Our target was ribosomal protein L29 from Gluconobacter, a small component of the 50S subunit. The site lay along its helices and a connecting loop, where nonpolar side chains were bordered by charged ones.

The target sequence was: MMSRELKELETARSEMREVRDFLKRADVKAALSGLNSDALFEVTFRASRSIVRINNVIERQQQLETA

We began with this 85-residue minibinder: PESIAEILEKAAKEGEGRAIAVANELIADALAAAPEDDEKLIDDLVTVLEVFKIISKSEELREKAEKFVPKLLAYKAVLKRMRKS

Predicted starting complex, target first:
């Protein structure tokens, strides 16, 4: 059974993953071709690290709820 | 305070090169803060998507980006509540 907090965390992970993947698309990068590509890469890298942190929180919450 | 759309519209009247320069400045300002705060990351992502929505020449891609902005704002509130409790 999934708590409201766990549901919200899993949704946040999914949405962050979708946004990160959107910004990594070649057609998105082409549309931003006049912008700093290193900055864009850095924000998607930060998003990946945030996904790892959210995964750890989700795993911990799942253990609490199933114990 | 002036919205991102108003800022970029003014810059675009001075030329596409100026609009791009202003867009780079807005993104650089958003990304200058410490990167370890997930709430700040969401603010940065919203800023990037808002800039993208204005400068993109593809209506399809703008519409996709538009859908992400409110979702990110909603989850910023969720993350803030959970981190502070």
């Amino acid at each position: 059974m999934m708590s409201r907090e766990l549901k919200e965390l899993e949704t946040a992970r999914s949405e962050m993953r979708e946004v990160r993947d959107f910004l990594k698309r070649a057609d998105v990068k082409a549309a931003l071709s006049g912008l700093n590509s290193d900055a864009l890469f850095e924000v998607t890298f930060r998003a990946s690290r945030s996904i790892v942190r959210i995964n750890n929180v989700i795993e911990r919450q799942q253990q609490l709820e199933t114990a | 305070p002036e919205s991102i759309a108003e800022i970029l519209e003014k810059a675009a009247k001075e030329g596409e090169g100026r609009a791009i320069a202003v867009a780079n400045e807005l993104i650089a300002d958003a990304l200058a803060a410490a990167p370890e705060d997930d709430e700040k990351l969401i603010d940065d992502l919203v800023t990037v998507l808002e800039v993208f929505k204005i400068i993109s020449k593809s209506e399809e891609l703008r519409e996709k980006a538009e859908k992400f902005v409110p979702k990110l704002l909603a989850y910023k509130a969720v993350l803030k509540r959970m981190r502070k409790s």

All the structures and binding effects that follow were predicted by computer, and none was measured in a laboratory. Each variant was made from the current lead, initially the starting design, and compared with it.

## Variant 1: position 45

Changing leucine 45 to serine weakened predicted binding. Leu45, in the binder's third helix, had rested against the target's Met16, Val19 and Val43. With serine, no reliable complex emerged. A small polar side chain probably could not fill that oily patch, and we kept leucine.

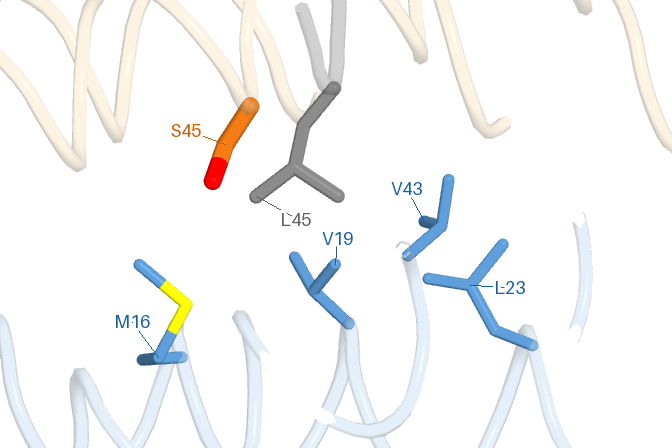
Leucine 45 (gray) to serine (orange), with target Met16, Val19, Leu23 and Val43 in blue. Dashes in these pictures mark polar contacts in a single prediction; a bond that most other predictions lack is treated as absent in the text.

## Variant 2: position 75

After we changed tyrosine 75 to phenylalanine, predicted binding remained comparable. Without its hydroxyl, this fourth-helix ring kept target Ala12 and also reached Met16, Ser50 and Ile54. Elsewhere, the binder lost contacts with the target's loop, perhaps offsetting those gains. Tyrosine stayed.

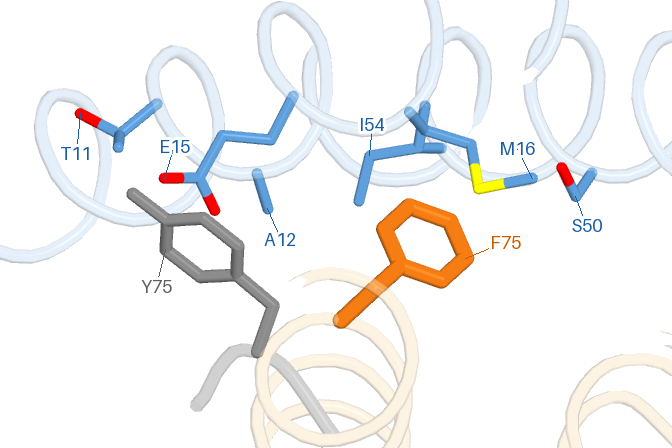
Tyrosine 75 to phenylalanine, near target Ala12, Met16, Ser50 and Ile54.

## Variant 3: position 51

In modelled binding, valine 51 to glutamine was a step backward. Valine, in the third helix, had only grazed target Leu35. Glutamine found no lasting partner, and binder Ile20 and Asn24 lost hold of target Gly34. A compact nonpolar residue may help seat that loop, and valine remained.

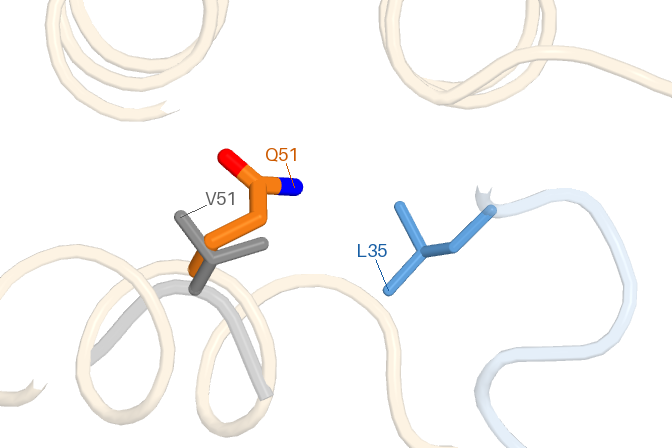
Valine 51 to glutamine, beside target Leu35.

## Variant 4: position 55

With isoleucine 55 changed to methionine, predicted engagement persisted essentially unchanged. This third-helix isoleucine had leaned on target Leu32 and Leu35, whereas the more flexible methionine just brushed Ala31 and Leu35. New contacts from binder Leu31 to target Glu42 and Arg46 may have compensated. We kept isoleucine.

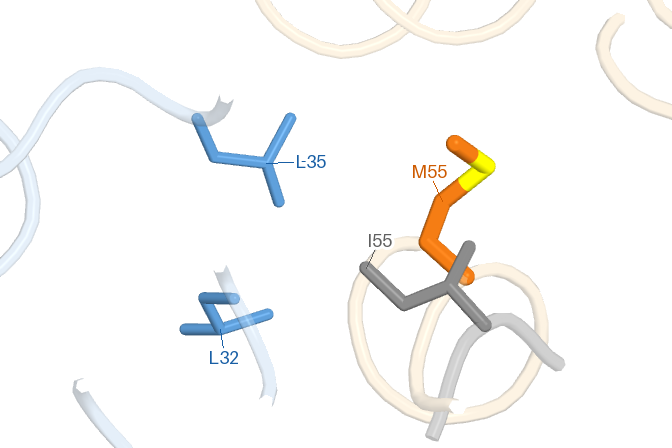
Isoleucine 55 to methionine, with target Leu32 and Leu35.

## Variant 5: position 42

Changing isoleucine 42 to lysine gave a much weaker predicted hit than the current lead. Ile42, in the third helix, had scarcely met target Met16, yet the variant could not be placed reliably. So light a contact hardly explains the loss; possibly the charge disturbed the binder's own core. We discarded the replacement.

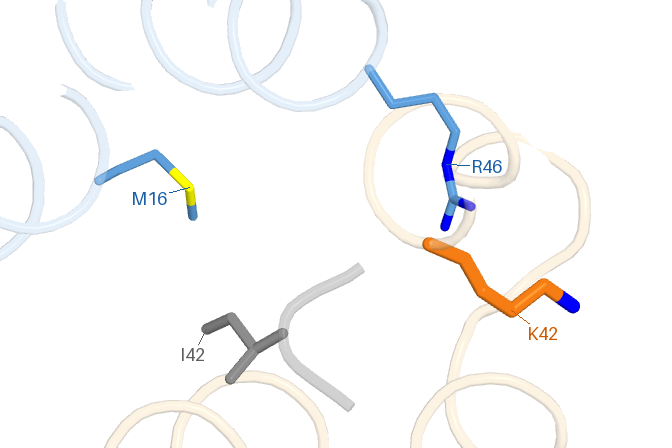
Isoleucine 42 to lysine, with the variant laid onto the earlier pose near target Met16 and Arg46.

## Variant 6: positions 38 and 68

The variant combining aspartate 38 to tryptophan with phenylalanine 68 to tryptophan seemed, in the predictions, to bind less strongly. In the third helix, Asp38 had hydrogen-bonded to target Ser50 and formed a salt bridge with Arg53; tryptophan merely lay against that arginine. In the fourth, Trp68 kept the old ring's partners and added a hydrogen bond to target Glu15, while binder Leu49 and Ala65 lost target Phe22. Either replacement could have been responsible, and neither was kept.

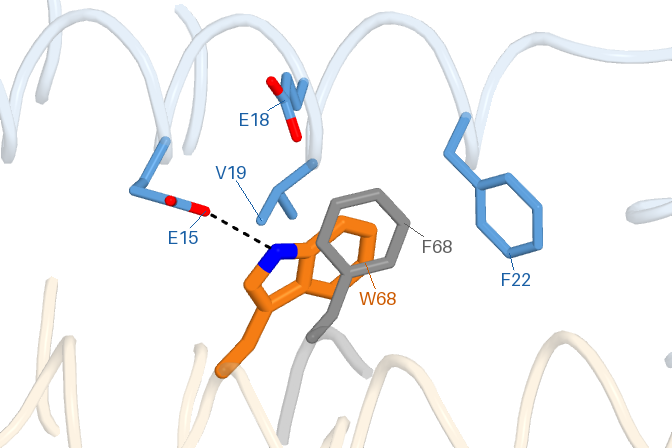
Phenylalanine 68 to tryptophan, with target Glu15, Glu18, Val19 and Phe22.

## Variant 7: positions 35 and 45

Together, proline 35 to tyrosine and leucine 45 to tryptophan greatly weakened predicted binding. Pro35, in a binder loop, had skimmed target Arg46, while Leu45 occupied the nonpolar patch. No dependable arrangement was found for the pair. Crowding by tryptophan was plausible, but so was a disturbed loop, and we dropped both.

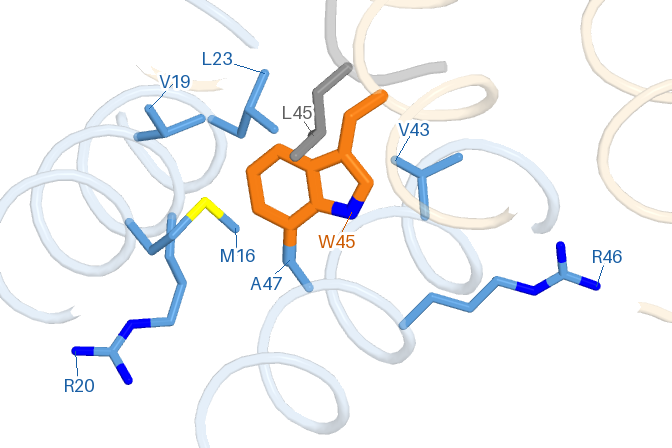
Leucine 45 to tryptophan, among target Met16, Val19, Leu23, Val43 and Arg46.

## Variant 8: positions 61 and 78

After we changed leucine 61 to histidine and valine 78 to leucine, both in the fourth helix, predicted binding improved. His61 retained target Asp27 and Val28, reached Phe22, and made a hydrogen bond to Asp27 that a leucine side chain cannot offer. The longer Leu78 kept target Glu8 and added Leu9. Either or both may have helped, and this variant became the current lead.

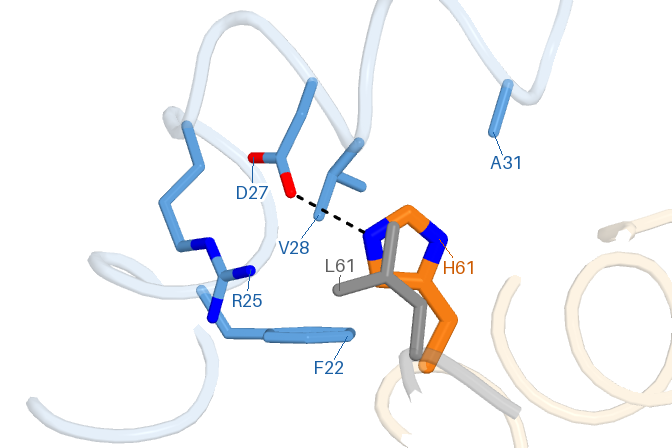
Leucine 61 to histidine, near target Phe22, Asp27 and Val28.

## Variant 9: position 68

In computed binding, phenylalanine 68 to tyrosine was neither a gain nor a loss. Both rings covered target Glu18, Val19 and Phe22, suggesting that the hydroxyl added little. Binder Lys71 simply switched its salt bridge from target Glu18 to Glu15. Phenylalanine stayed.

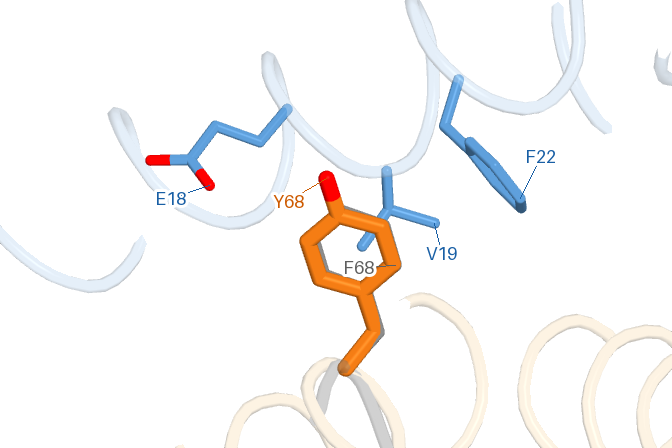
Phenylalanine 68 to tyrosine, with target Glu18, Val19 and Phe22.

## Variant 10: position 45

With leucine 45 changed to phenylalanine, predicted engagement waned. In the current lead, leucine sat against target Met16. The ring also reached Leu23, Arg46 and Ala47, while binder Pro35 lost target Arg46. Touching more residues need not mean fitting better, and the rigid ring probably suited this space less well. We retained leucine.

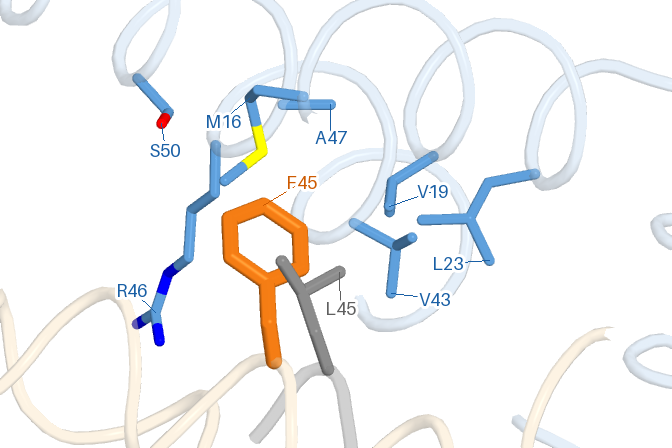
Leucine 45 to phenylalanine, among target Met16, Leu23, Arg46 and Ala47.

## Variant 11: position 27

Changing isoleucine 27 to lysine gave a predicted hit comparable to the current lead. This second-helix position traded faint contacts with target Leu35 and Ala39 for contact with Asn36, while binder Asn24 and Pro35 lost some packing. The charge could presumably remain in water here. Lysine was not carried forward.

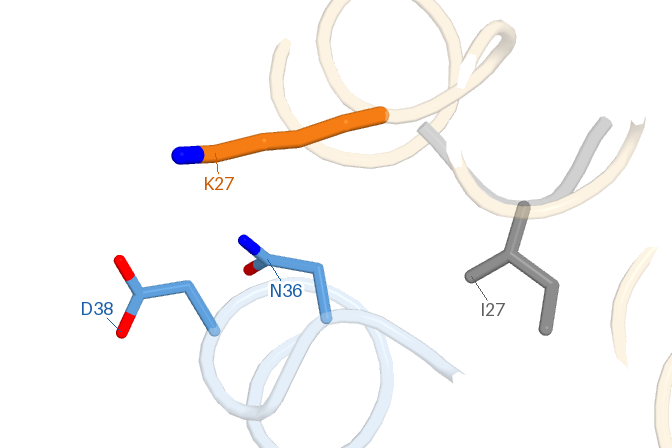
Isoleucine 27 to lysine, with the old binder laid onto the new pose near target Asn36 and Asp38.

## Variant 12: positions 68 and 72

The variant pairing phenylalanine 68 to isoleucine with leucine 72 to lysine appeared, by computation, to bind far less strongly. These fourth-helix neighbours had together covered target Met16, Glu18, Val19 and Phe22, and their replacements yielded no trustworthy complex. Losing the ring, putting charge against nonpolar surface, or both could explain it. Neither was kept.

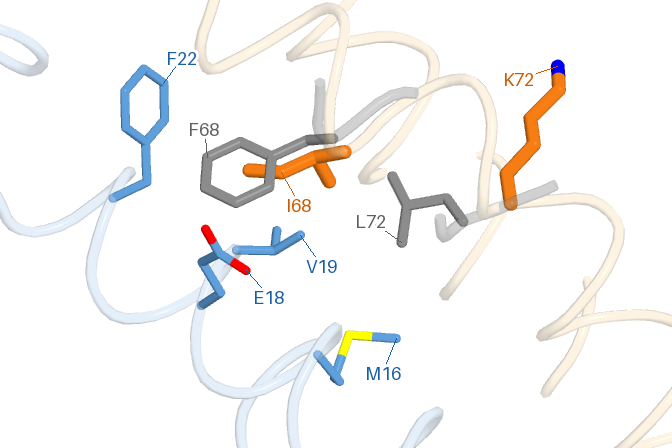
Phenylalanine 68 to isoleucine and leucine 72 to lysine, with target Met16, Glu18, Val19 and Phe22.

## Variant 13: position 20

Changing isoleucine 20 to asparagine left predicted binding about the same. In the current lead, this second-helix isoleucine had no consistent target partner, and asparagine only brushed target Leu35. There was apparently little to lose or gain, and isoleucine remained.

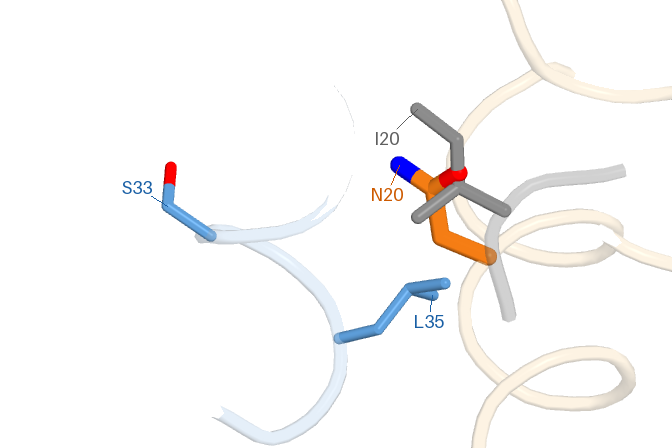
Isoleucine 20 to asparagine, near target Ser33 and Leu35.

## Variant 14: position 45

After we changed leucine 45 to tyrosine, predicted binding deteriorated sharply. Leucine had nestled against target Met16, but with tyrosine the binder's placement became uncertain. Tyrosine likely combined the awkward bulk of phenylalanine with the cost of burying a hydroxyl. Leucine stayed again.

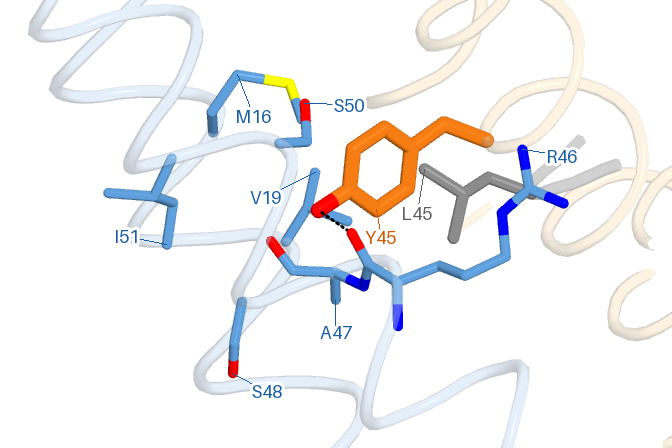
Leucine 45 to tyrosine, among target Met16, Val19, Arg46 and Ala47.

## Variant 15: position 34

In modelled binding, alanine 34 to glycine was an improvement over the current lead. Neither residue, in the loop after the binder's second helix, made lasting contact with the target, and neighbouring Pro35 lost target Arg46. The contacts did not explain the gain, though glycine may have eased the turn. We carried it forward alongside His61 and Leu78.

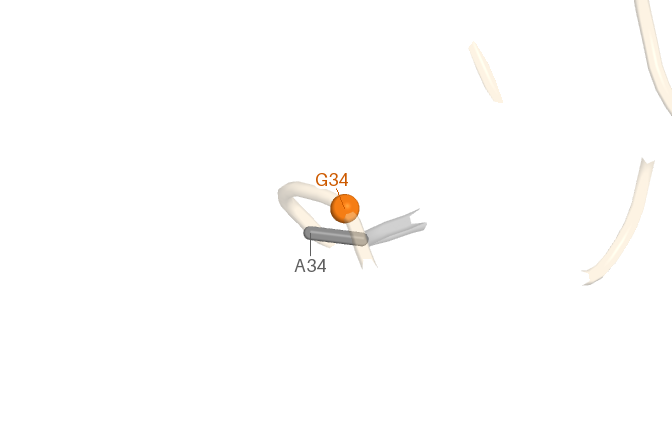
Alanine 34 to glycine, with no target residue close enough to draw.

## Variant 16: position 61

With histidine 61 changed to glutamine, predicted engagement intensified greatly. Glutamine preserved the contact with target Phe22 and the hydrogen bond to Asp27, but gave up Val28. Elsewhere, binder Ile27 gained target Ala39 and binder Leu41 gained target Val43, while losses included the salt bridge from binder Glu60 to target Arg25. Perhaps the flexible amide let the helices settle better, although these exchanges did not clearly account for so large a gain. We kept glutamine.

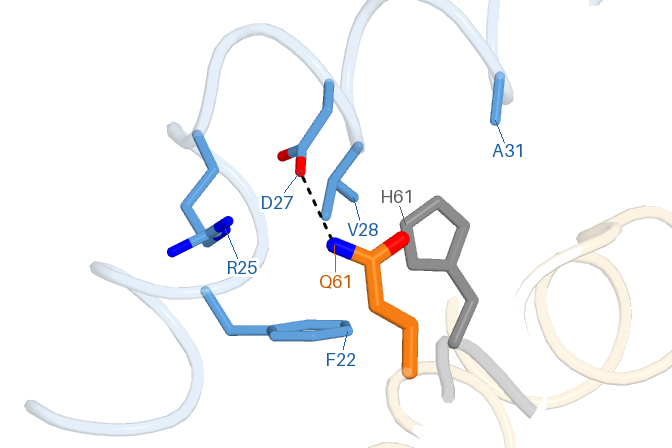
Histidine 61 to glutamine, near target Phe22, Arg25, Asp27 and Val28.

## The resulting design

The best design overall carried alanine 34 to glycine, leucine 61 to glutamine and valine 78 to leucine, and was predicted to bind far better than the start.

Its sequence was: PESIAEILEKAAKEGEGRAIAVANELIADALAAGPEDDEKLIDDLVTVLEVFKIISKSEEQREKAEKFVPKLLAYKALLKRMRKS

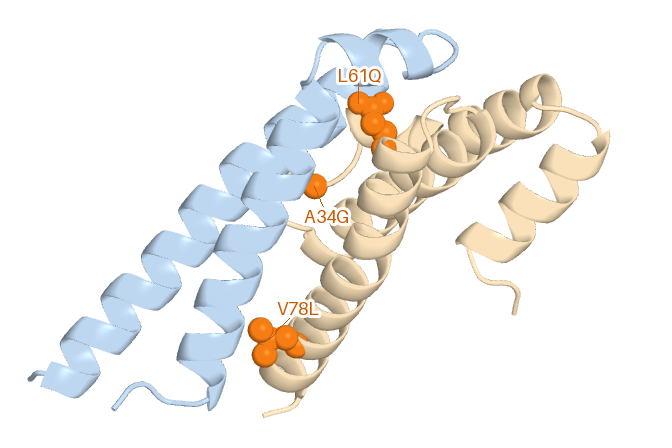
The whole final complex, with the target pale blue, the binder pale orange and side chains that differ from the start as orange spheres.

So what did this target want from a binder? The predictions favored a nonpolar centre, with binder Leu45, Val48, Phe52, Phe68 and Leu72 covering the surface around target Met16, Val19, Phe22, Leu32 and Val43. At binder position 45, leucine outdid both serine and the aromatic rings. At 68, phenylalanine and tyrosine served about equally.

Around that centre, the favored design matched polar groups: binder Asp38, Asp44 and Arg81 paired with target Arg53, Arg46 and Glu8, respectively, and binder Asn24 hydrogen-bonded to the target's loop, although none of these was tested alone. Position 61 did best with glutamine, hydrogen-bonded to target Asp27, and loop position 34 preferred glycine to alanine. Leucine at 78 was supported only as part of a pair, while positions 20, 27, 55 and 75 tolerated the replacements tried.

The predictions argued against lysine at 42, glutamine at 51, tryptophans at both 38 and 68, and removing the ring at 68 while adding charge at 72. Above all, they favored preserving the close nonpolar fit at the centre and refining its edges.